Researcher: The surface this antibody Fv covers is made of a helix, the loop that follows it and neighbouring strands, on a KTSC domain-containing protein from Rhodococcus.

The target sequence is: MHLTPIRSRNVRAVGYHPGSRTLAVAFHSGGTYEYYDVAQVLFDELTNSVPRPWTRVGAAVKRHGCAPIRASLR

The starting Fv is: VH: QVQLVQSGPEVKKPGASVKVSCKASGYTFTDHATSWVRQAPGQGLEWLGWIDAKIGDTNYAQKFQGRVTMTTDTSTSTASMELRSLRSDDTAVYYCARNGPLDDDDPKTANRNWFDPWGQGTLVTVSS VL: DIQMTQSPVSLSASVGDRVTITCRASQSILKFLNWYQQKPGRAPKLLIYYASNLQTGGPSRFSGRGSETEFSLTISSLQPEDFATYYCQQALRSPLTFGQGTKLEIK

Co-folded model of the target and the binder:
């Protein structure tokens, strides 16, 4: 899964796999988490360049189950 | 006190639709998702989906995708679930339930999505 | 879908007994496992959330443990009011799924 940098205080980068409906979120504090069963619209809201993406939709993402993963750099 | 009160029983024919409502009180409705769970007579529990009251985000079980619509009205703290194209095997008690709160101190860890409290249940009977 | 299998399906025990109900997930659900009690004609009631946390106001004789795929609910000293059906529920992946239930009967 490819991660796209975003401008956010909490989040360094996000990625999305539409087939499995899985959102990956890499945090500035460290660690990358996969969130399951996430609709495409939440990824679009994180990547649309509107300010404060995690403030706007982070609560909705966090309602989904998640697990930590090892992020691929580069 | 935290409470979910549901609309009354429904009797429907196959092919019809039903809409069940669930009025929340005693908590900040927009801080929680609301789930819908059903129980056929003598059977176990089956989750249909949830709706996040804050932004209207939904998560439907794939089995019900295309037949179910969940909505909220934040001005009345009411969640609603509509099930379309009813069949006799949709006969069940339908519950609304409040999903557990987010962990405000952990920006990463997902909500654990327990259900507390539950509404009293709404019997929907689908018969010819 | 993650399948949740409870064991036993039904159980008879005496007041004062220690009772353990198990719940197995078809794949790892980490600790995203909840337990509910349901009495006939009533809505389910949350007992345990996130594998091991007793819900506020719940009787201390109830405890939960486990992680990954194997979980259990224990009643340390069975009381007459514990007659009910118990369900586990996973909360990691959609659809959120319940075990088939364990009916606990008091001898």
């Amino acid at each position: 899964m490819h991660l796209t940098p975003i401008r956010s205080r909490n989040v360094r980068a996000v990625g999305y796999h539409p087939g499995s409906r899985t959102l990956a979120v890499a945090f500035h504090s460290g660690g990358t988490y996969e969130y399951y069963d996430v609709a495409q619209v939440l990824f679009d809201e994180l990547t649309n360049s509107v300010p404060r993406p995690w403030t706007r939709v982070g609560a909705a993402v966090k309602r989904h189950g998640c697990a930590p993963i090892r992020a691929s750099l580069r | 006190q935290v409470q979910l009160v549901q609309s009354g029983p429904e009797v429907k024919k196959p092919g019809a639709s039903v809409k069940v409502s669930c009025k929340a009180s005693g908590y900040t409705f927009t801080d929680h998702a609301t789930s819908w769970v059903r129980q056929a007579p003598g059977q176990g529990l089956e989750w249909l989906g949830w709706i996040d009251a804050k932004i209207g985000d939904t998560n439907y079980a794939q089995k019900f995708q295309g037949r179910v619509t969940m909505t909220t009205d934040t001005s009345t703290s009411t969640a609603s679930m509509e099930l379309r194209s009813l069949r006799s095997d949709d006969t069940a008690v339908y519950y609304c339930a409040r999903n557990g709160p987010l962990d405000d101190d952990d920006p990463k860890t997902a909500n654990r999505n327990w259900f507390d409290p539950w509404g009293q249940g709404t019997l929907v009977t689908v018969s010819s | 879908d993650i399948q949740m299998t409870q064991s036993p399906v039904s159980l008879s025990a005496s007041v004062g007994d220690r009772v353990t109900i198990t719940c197995r997930a078809s794949q790892s659900i980490l600790k995203f496992l909840n337990w509910y009690q349901q009495k006939p004609g009533r809505a389910p009631k949350l007992l345990i959330y996130y594998a091991s946390n007793l819900q506020t106001g719940g009787p201390s004789r109830f405890s939960g443990r486990g992680s990954e795929t194997e979980f259990s609910l224990t009643i340390s000293s069975l009381q007459p009011e514990d007659f009910a059906t118990y369900y586990c529920q996973q909360a990691l992946r959609s659809p959120l799924t319940f075990g088939q239930g364990t009916k606990l009967e008091i001898k």

How do the two fit together?

Modeller: The structures and effects I describe all come from prediction, and real binding may differ. Binder residues carry H: or L: for the heavy or light chain, target residues have no prefix, and numbering runs sequentially along each chain.

The heavy chain surrounds Arg63 at the end of the helix. H:Asp52 forms a salt bridge with it, and H:Trp50 lies against both it and His64. CDR-H3 reaches across to Phe27 and Tyr33 on the strands, while the light chain meets Tyr36, Asp37, Gly65 and Ala67.

Researcher: What does H:N59L do in CDR-H2?

Modeller: It is predicted to be advantageous, and this mutant becomes the incumbent, the design on which further mutations are made and judged. The asparagine rests against His64, whereas the leucine leans on Asp37, and some CDR-H3 contacts rearrange. A nonpolar side chain may simply fit better beside these two target loops.

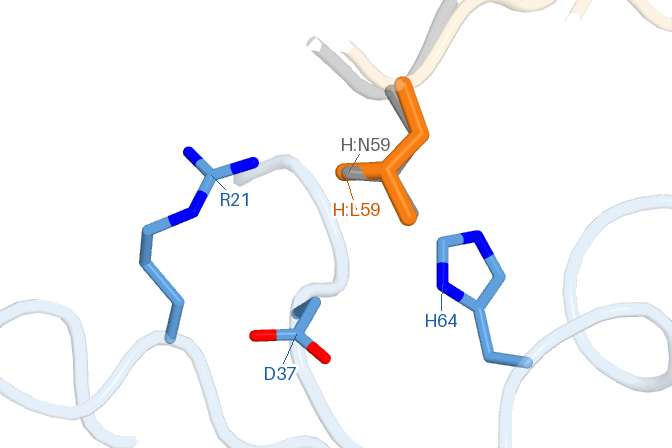
H:N59L is shown with Arg21, Asp37 and His64, with the old side chain gray, the new one orange and target residues blue. Only one of the repeated predictions is pictured each time, with dashes for its possible hydrogen bonds; the text follows the consensus of the predictions, so the two can differ.

Researcher: What about H:L59G + H:P107E, which changes both CDR-H2 and CDR-H3?

Modeller: Predicted affinity decreases sharply, so the incumbent stays. Beforehand, H:Leu59 contacts Asp37, and H:Pro107 grazes Phe27, Trp54 and Lys62. The mutant cannot be placed reliably on the target, so there are no new contacts to read. Adding a glycine and removing a proline could loosen both loops, but this pair alone cannot assign the blame.

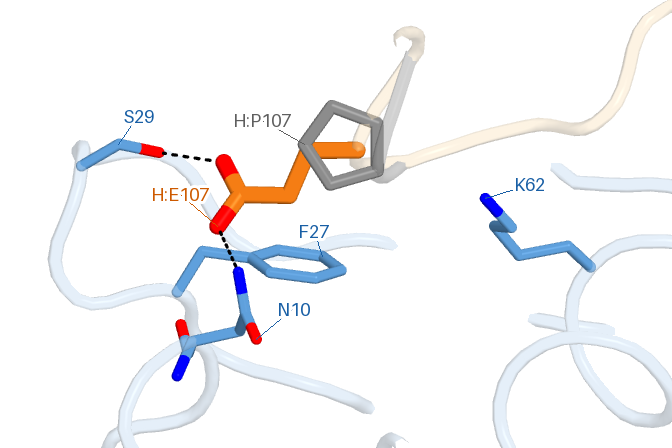
H:P107E is shown with Asn10, Phe27, Ser29 and Lys62.

Researcher: And H:P107E + H:N111H, both in CDR-H3?

Modeller: That pair is predicted to be tolerated, without displacing the incumbent. Unlike the proline, H:Glu107 hydrogen-bonds to Asn10 and Ser29 and sits firmly against Phe27. Meanwhile, H:His111 gives up the asparagine's contact with Gly65 and its hydrogen bond to the Cys66 backbone, so gain and loss may cancel. This casts suspicion on H:L59G in the previous mutant, though it does not isolate it.

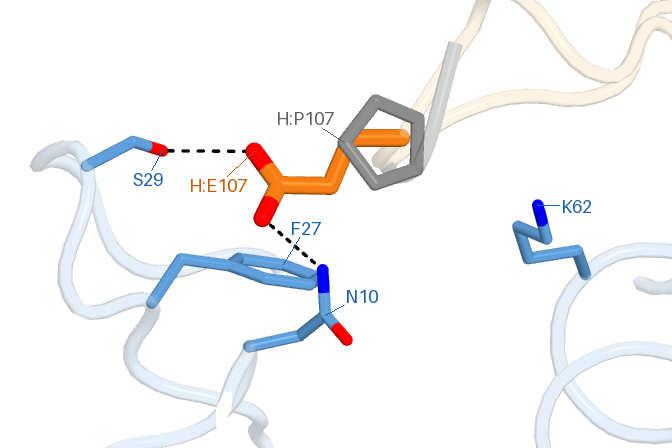
H:P107E appears beside Asn10, Phe27, Ser29 and Lys62.

Researcher: How does H:D57Y in CDR-H2 fare?

Modeller: It is expected to enhance affinity greatly, and it joins H:N59L in the incumbent. The aspartate only brushes Leu42, Ala60 and His64. The tyrosine nestles against all of them and Ala39, and hydrogen-bonds to His64 and the Ala39 backbone. Elsewhere H:Pro107 settles onto Phe27, while H:Leu59 leaves Asp37 and the H:Asp106 backbone loses a hydrogen bond to Lys62.

The likely reason for the gain is that this largely nonpolar patch suits an aromatic ring much better than a short, charged side chain that prefers water. Tyrosine can cover the patch and still offer a hydroxyl to the polar groups there.

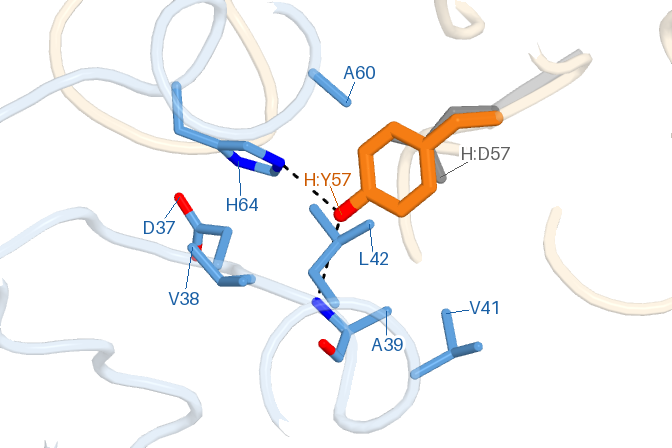
H:D57Y is shown among Ala39, Val41, Leu42, Ala60 and His64.

Researcher: What happens with H:L102D + H:K108P in CDR-H3?

Modeller: Predicted affinity is about unchanged, and neither mutation is kept. H:Leu102 lies along Ala59, Lys62 and Arg63, and the aspartate exchanges that packing for a salt bridge with Arg63. H:Lys108 touches Tyr33, whereas the proline meets Phe27, Tyr35 and Lys62. H:Asp106 also gains a hydrogen bond to Asn10 and a salt bridge with Lys62. The new charge pairs may only just repay the cost of shedding water.

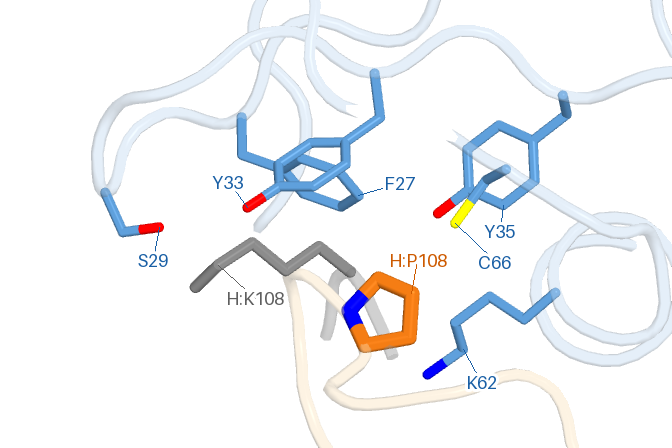
H:K108P is shown with Phe27, Tyr33, Tyr35 and Lys62.

Researcher: And H:K108L on its own?

Modeller: It is predicted to be tolerated but brings no gain, so the lysine remains. Contact moves from Tyr33 to Cys66 and Pro68, and H:Leu59 returns to Asp37. This stretch of CDR-H3 seems able to rest on the target in several comparable ways.

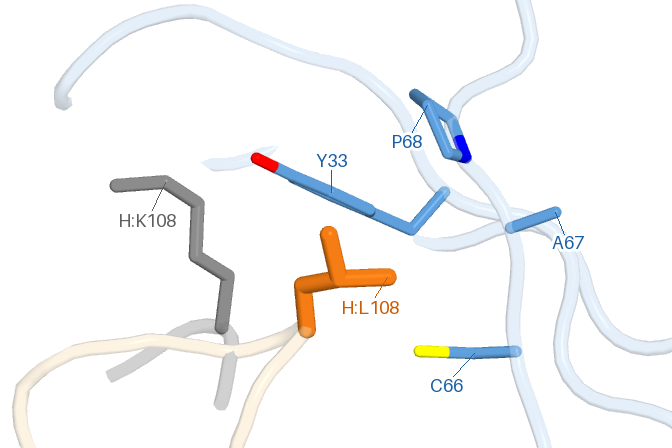
H:K108L is shown with Tyr33, Cys66, Ala67 and Pro68, with the old binder superimposed on the new pose.

Researcher: What does H:L102R do in the same loop?

Modeller: It is predicted to be damaging and is dropped. The arginine still reaches Ala59 and Arg63, but it loses the leucine's contact with Lys62 and brings a positive charge close to Arg63. Repulsion is a plausible cause, and the disturbance appears to spread: H:Trp50 parts from His64, and H:Tyr57 loses both its packing and its hydrogen bond at Ala39.

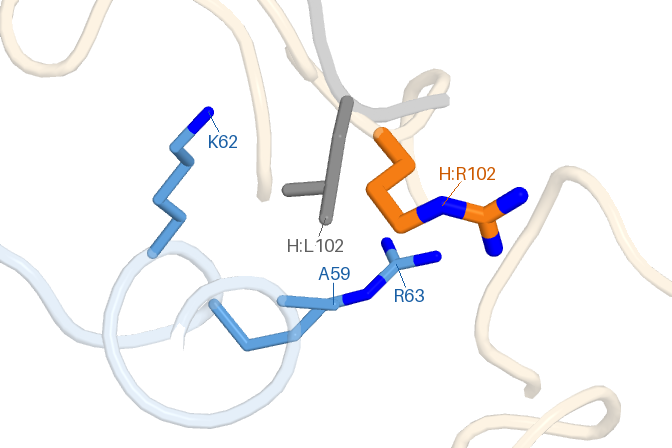
H:L102R is shown with Ala59, Lys62 and Arg63.

Researcher: How about H:I55V in CDR-H2?

Modeller: That is expected to reduce affinity, so the isoleucine stays. H:Ile55 skims Arg56, Val57 and Ala60 on the helix, and the valine, one carbon smaller, skims only Arg56 and Ala60. Some nonpolar cover may be lost, but such faint contacts do not really explain the result.

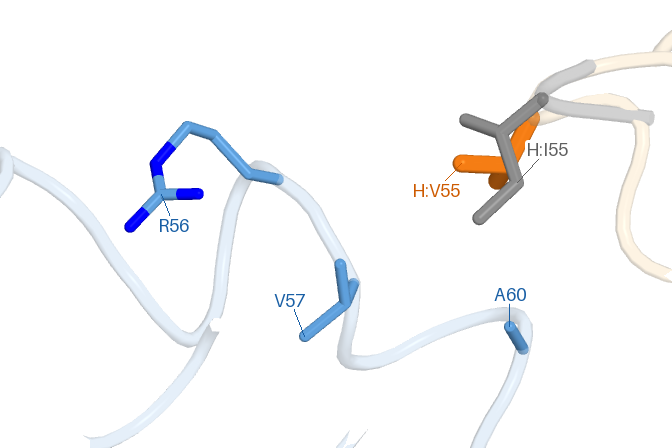
H:I55V is shown beside Arg56, Val57 and Ala60.

Researcher: On the light chain, what comes of L:L30R in CDR-L1?

Modeller: Predicted affinity holds roughly steady, and the incumbent is retained. The arginine preserves the leucine's packing against Ala67 and adds a hydrogen bond to the Cys66 backbone. Pinning down a long, flexible side chain may cost about as much as that bond supplies.

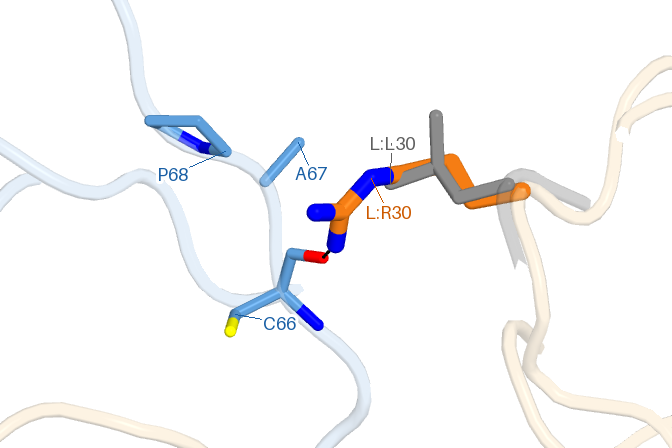
L:L30R is shown with Cys66, Ala67 and Pro68.

Researcher: And H:D106F in CDR-H3?

Modeller: It is predicted to be tolerated, with no benefit to carry forward. Neither the aspartate in the incumbent nor the phenylalanine holds a consistent contact with the target, which probably explains why so large a chemical change matters so little.

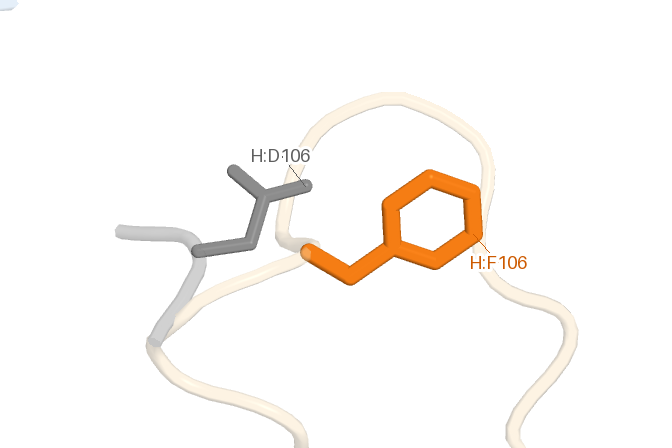
H:D106F is shown with the old binder superimposed on the new pose and no target residue near enough to draw.

Researcher: What about L:S94A in CDR-L3?

Modeller: Affinity is expected to stay about level, and the serine is kept. Both residues lie against Asp37 and hydrogen-bond to it through their own backbone, so the serine hydroxyl appears dispensable. H:Asn111 also picks up a contact with Arg63, to no evident effect.

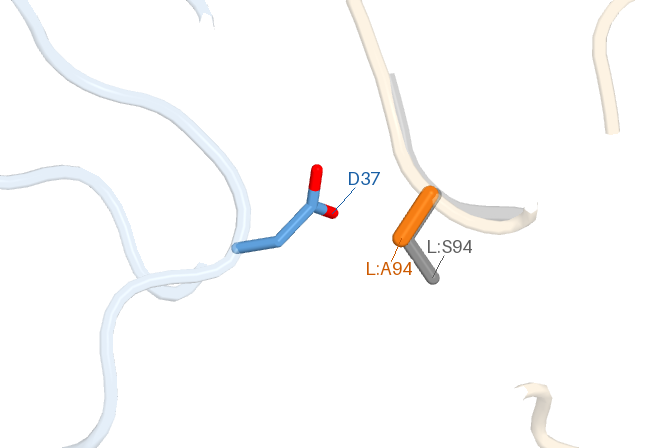
L:S94A is shown next to Asp37.

Researcher: How does L:F32Y in CDR-L1 compare with the incumbent?

Modeller: It is predicted to be tolerated, no more, and is not adopted. The phenylalanine only just reaches Cys66, while the tyrosine hydrogen-bonds to that residue's backbone. As with L:L30R, a bond to this strand may merely replace one made with water.

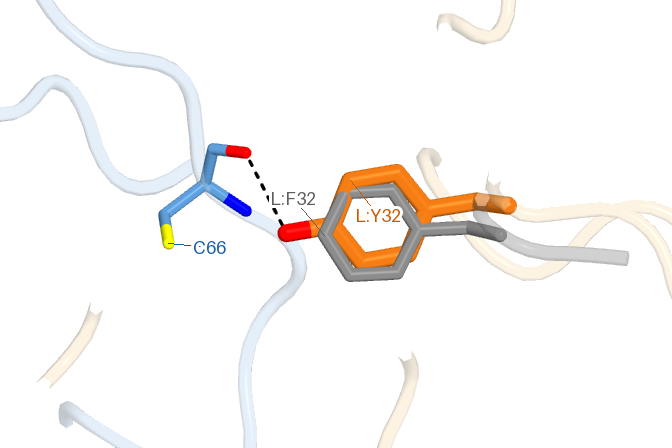
L:F32Y is shown next to Cys66.

Researcher: What does H:L102A do in CDR-H3?

Modeller: Predicted affinity hardly moves, and the incumbent stands. Alanine gives up the leucine's packing along Ala59, Lys62 and Arg63, leaving only a glancing touch on Arg63, while H:Tyr57 gains contact with Val41. Bulk therefore seems unnecessary here. Since aspartate is also accepted, at least alongside H:K108P, the trouble with arginine more likely lies in its charge than in the loss of leucine.

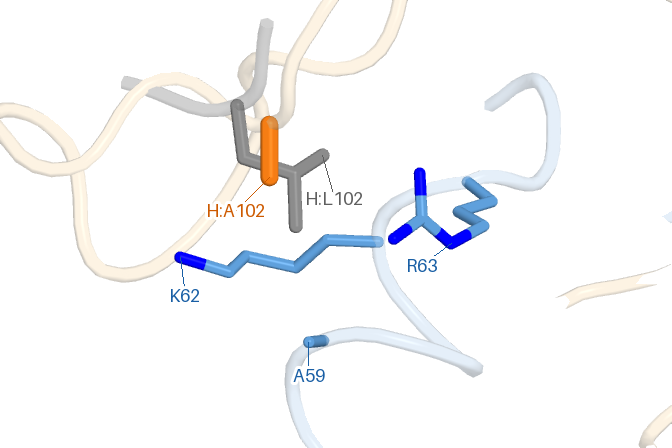
H:L102A is shown with Ala59, Lys62 and Arg63.

Researcher: And H:W50L in CDR-H2?

Modeller: Predicted affinity decreases, so the tryptophan stays. Its broad ring spans Arg63 and His64, whereas leucine reaches only Arg63. Hydrogen bonds to Arg63 reshuffle, with the H:Asp31 backbone letting go and the H:Gly100 backbone and H:Asn113 forming new ones. H:Tyr57 also loses its hold on Ala39. I infer that the large ring both covers His64 and helps keep the tyrosine seated.

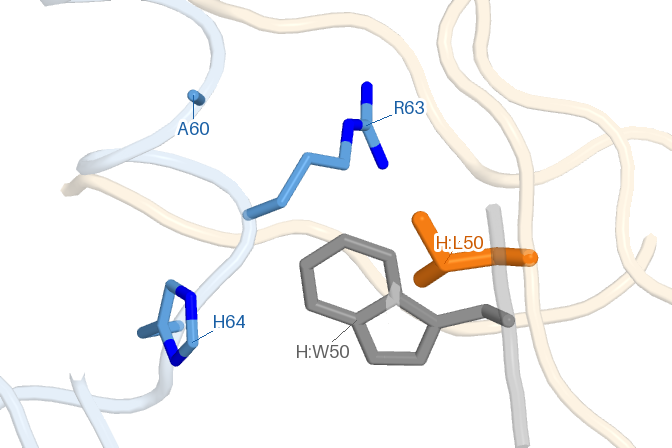
H:W50L is shown with Ala60, Arg63 and His64.

Researcher: What is the effect of H:H32D in CDR-H1?

Modeller: It is expected to leave affinity much the same and is not retained. Histidine and aspartate both sit at the fringe of Arg63, and no salt bridge forms, although H:Tyr57 again gains Val41. Merely placing an opposite charge nearby does not seem to be enough.

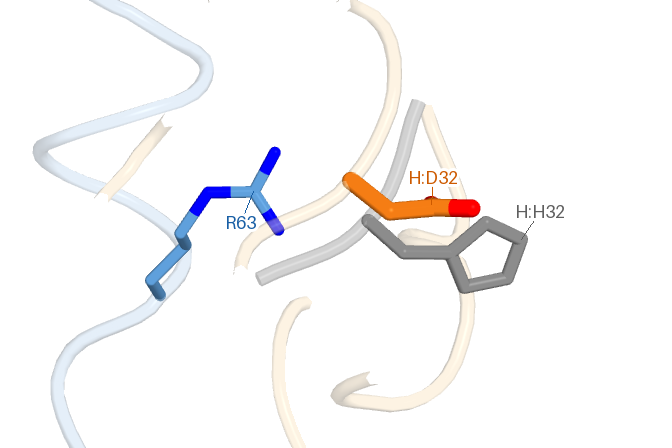
H:H32D is shown near Arg63.

Researcher: How about L:A91T + L:L96W in CDR-L3?

Modeller: The pair is predicted to be advantageous, and both mutations enter the incumbent. L:Thr91 grazes Gly65 just as the alanine does. L:Leu96 has no consistent target contact, while the tryptophan lightly touches Arg63. The firmer gains are elsewhere, with L:Leu92 against Cys66 and H:Tyr57 against Val41.

The larger side chains may help by adjusting how the neighbouring loops sit, but neither mutation can be credited separately. The Val41 contact is unlikely to be the whole explanation, since it also appears in neutral mutants.

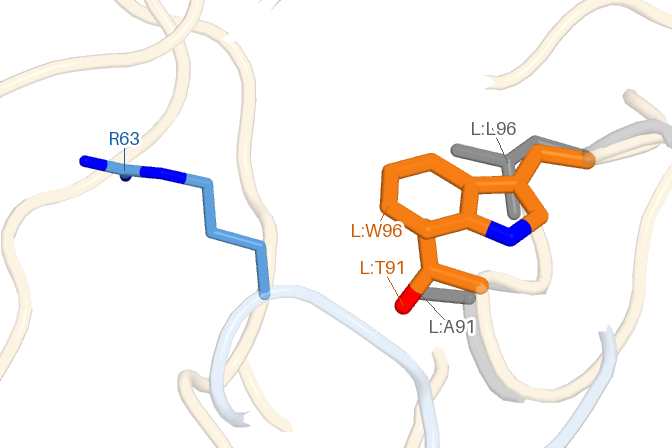
L:A91T + L:L96W is shown with Arg63.

Researcher: What does L:F32Y do on this background?

Modeller: Predicted affinity is again about unchanged, so the phenylalanine remains. Its light touch on Gly65 and Cys66 becomes closer packing with tyrosine, which also hydrogen-bonds to the Cys66 backbone, and H:Leu59 regains Asp37. On both backgrounds, the added contact brings no predicted benefit.

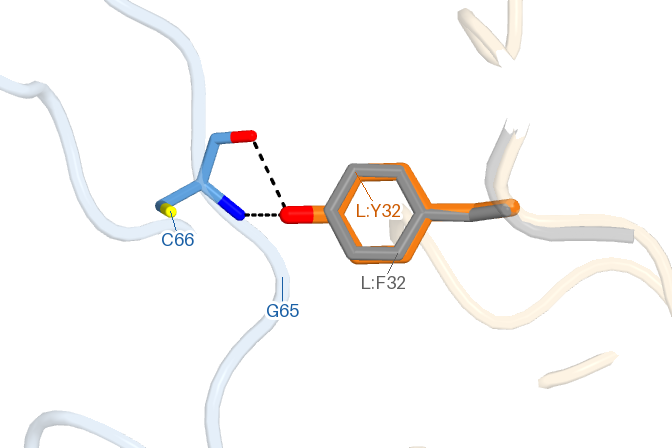
L:F32Y is shown with Gly65 and Cys66.

Researcher: Which design comes out best overall?

Modeller: The one carrying H:D57Y + H:N59L + L:A91T + L:L96W. Its predicted affinity increases greatly over the start, and its interface is modelled with confidence.

Its sequence is: VH: QVQLVQSGPEVKKPGASVKVSCKASGYTFTDHATSWVRQAPGQGLEWLGWIDAKIGYTLYAQKFQGRVTMTTDTSTSTASMELRSLRSDDTAVYYCARNGPLDDDDPKTANRNWFDPWGQGTLVTVSS VL: DIQMTQSPVSLSASVGDRVTITCRASQSILKFLNWYQQKPGRAPKLLIYYASNLQTGGPSRFSGRGSETEFSLTISSLQPEDFATYYCQQTLRSPWTFGQGTKLEIK

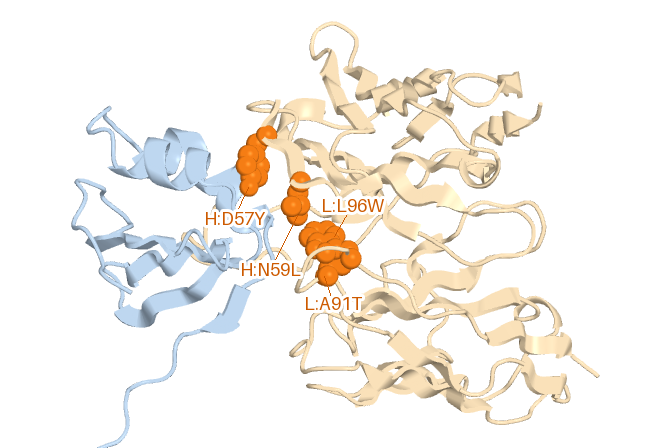
The whole final complex is shown with the target pale blue, the binder pale orange and the side chains that differ from the start as orange spheres.

Researcher: So what does this target want from a binder?

Modeller: The predictions favor aromatic and nonpolar side chains in CDR-H2, set against the helix and the patch beside it. H:Tyr57 matters most among the gains, covering Ala39, Val41, Leu42, Ala60 and His64 while making hydrogen bonds there. Around it, they prefer H:Trp50 to leucine, H:Ile55 to valine and H:Leu59, which ends up against His64, to asparagine. In CDR-L3 they favor L:Thr91 and L:Trp96 together. H:Asp52 keeps its salt bridge with Arg63 and L:Leu92 covers Tyr36, Gly65 and Cys66, though no mutant tests either.

There is room for variation at H:His32, H:Asp106, H:Lys108, L:Leu30, L:Phe32 and L:Ser94, and H:Leu102 can shrink to alanine. Extra hydrogen bonds to the Cys66 backbone earn no clear advantage. The predictions argue against a positive charge beside Arg63 in place of H:Leu102, against trimming the nonpolar side chains of CDR-H2, and strongly against combining H:L59G + H:P107E.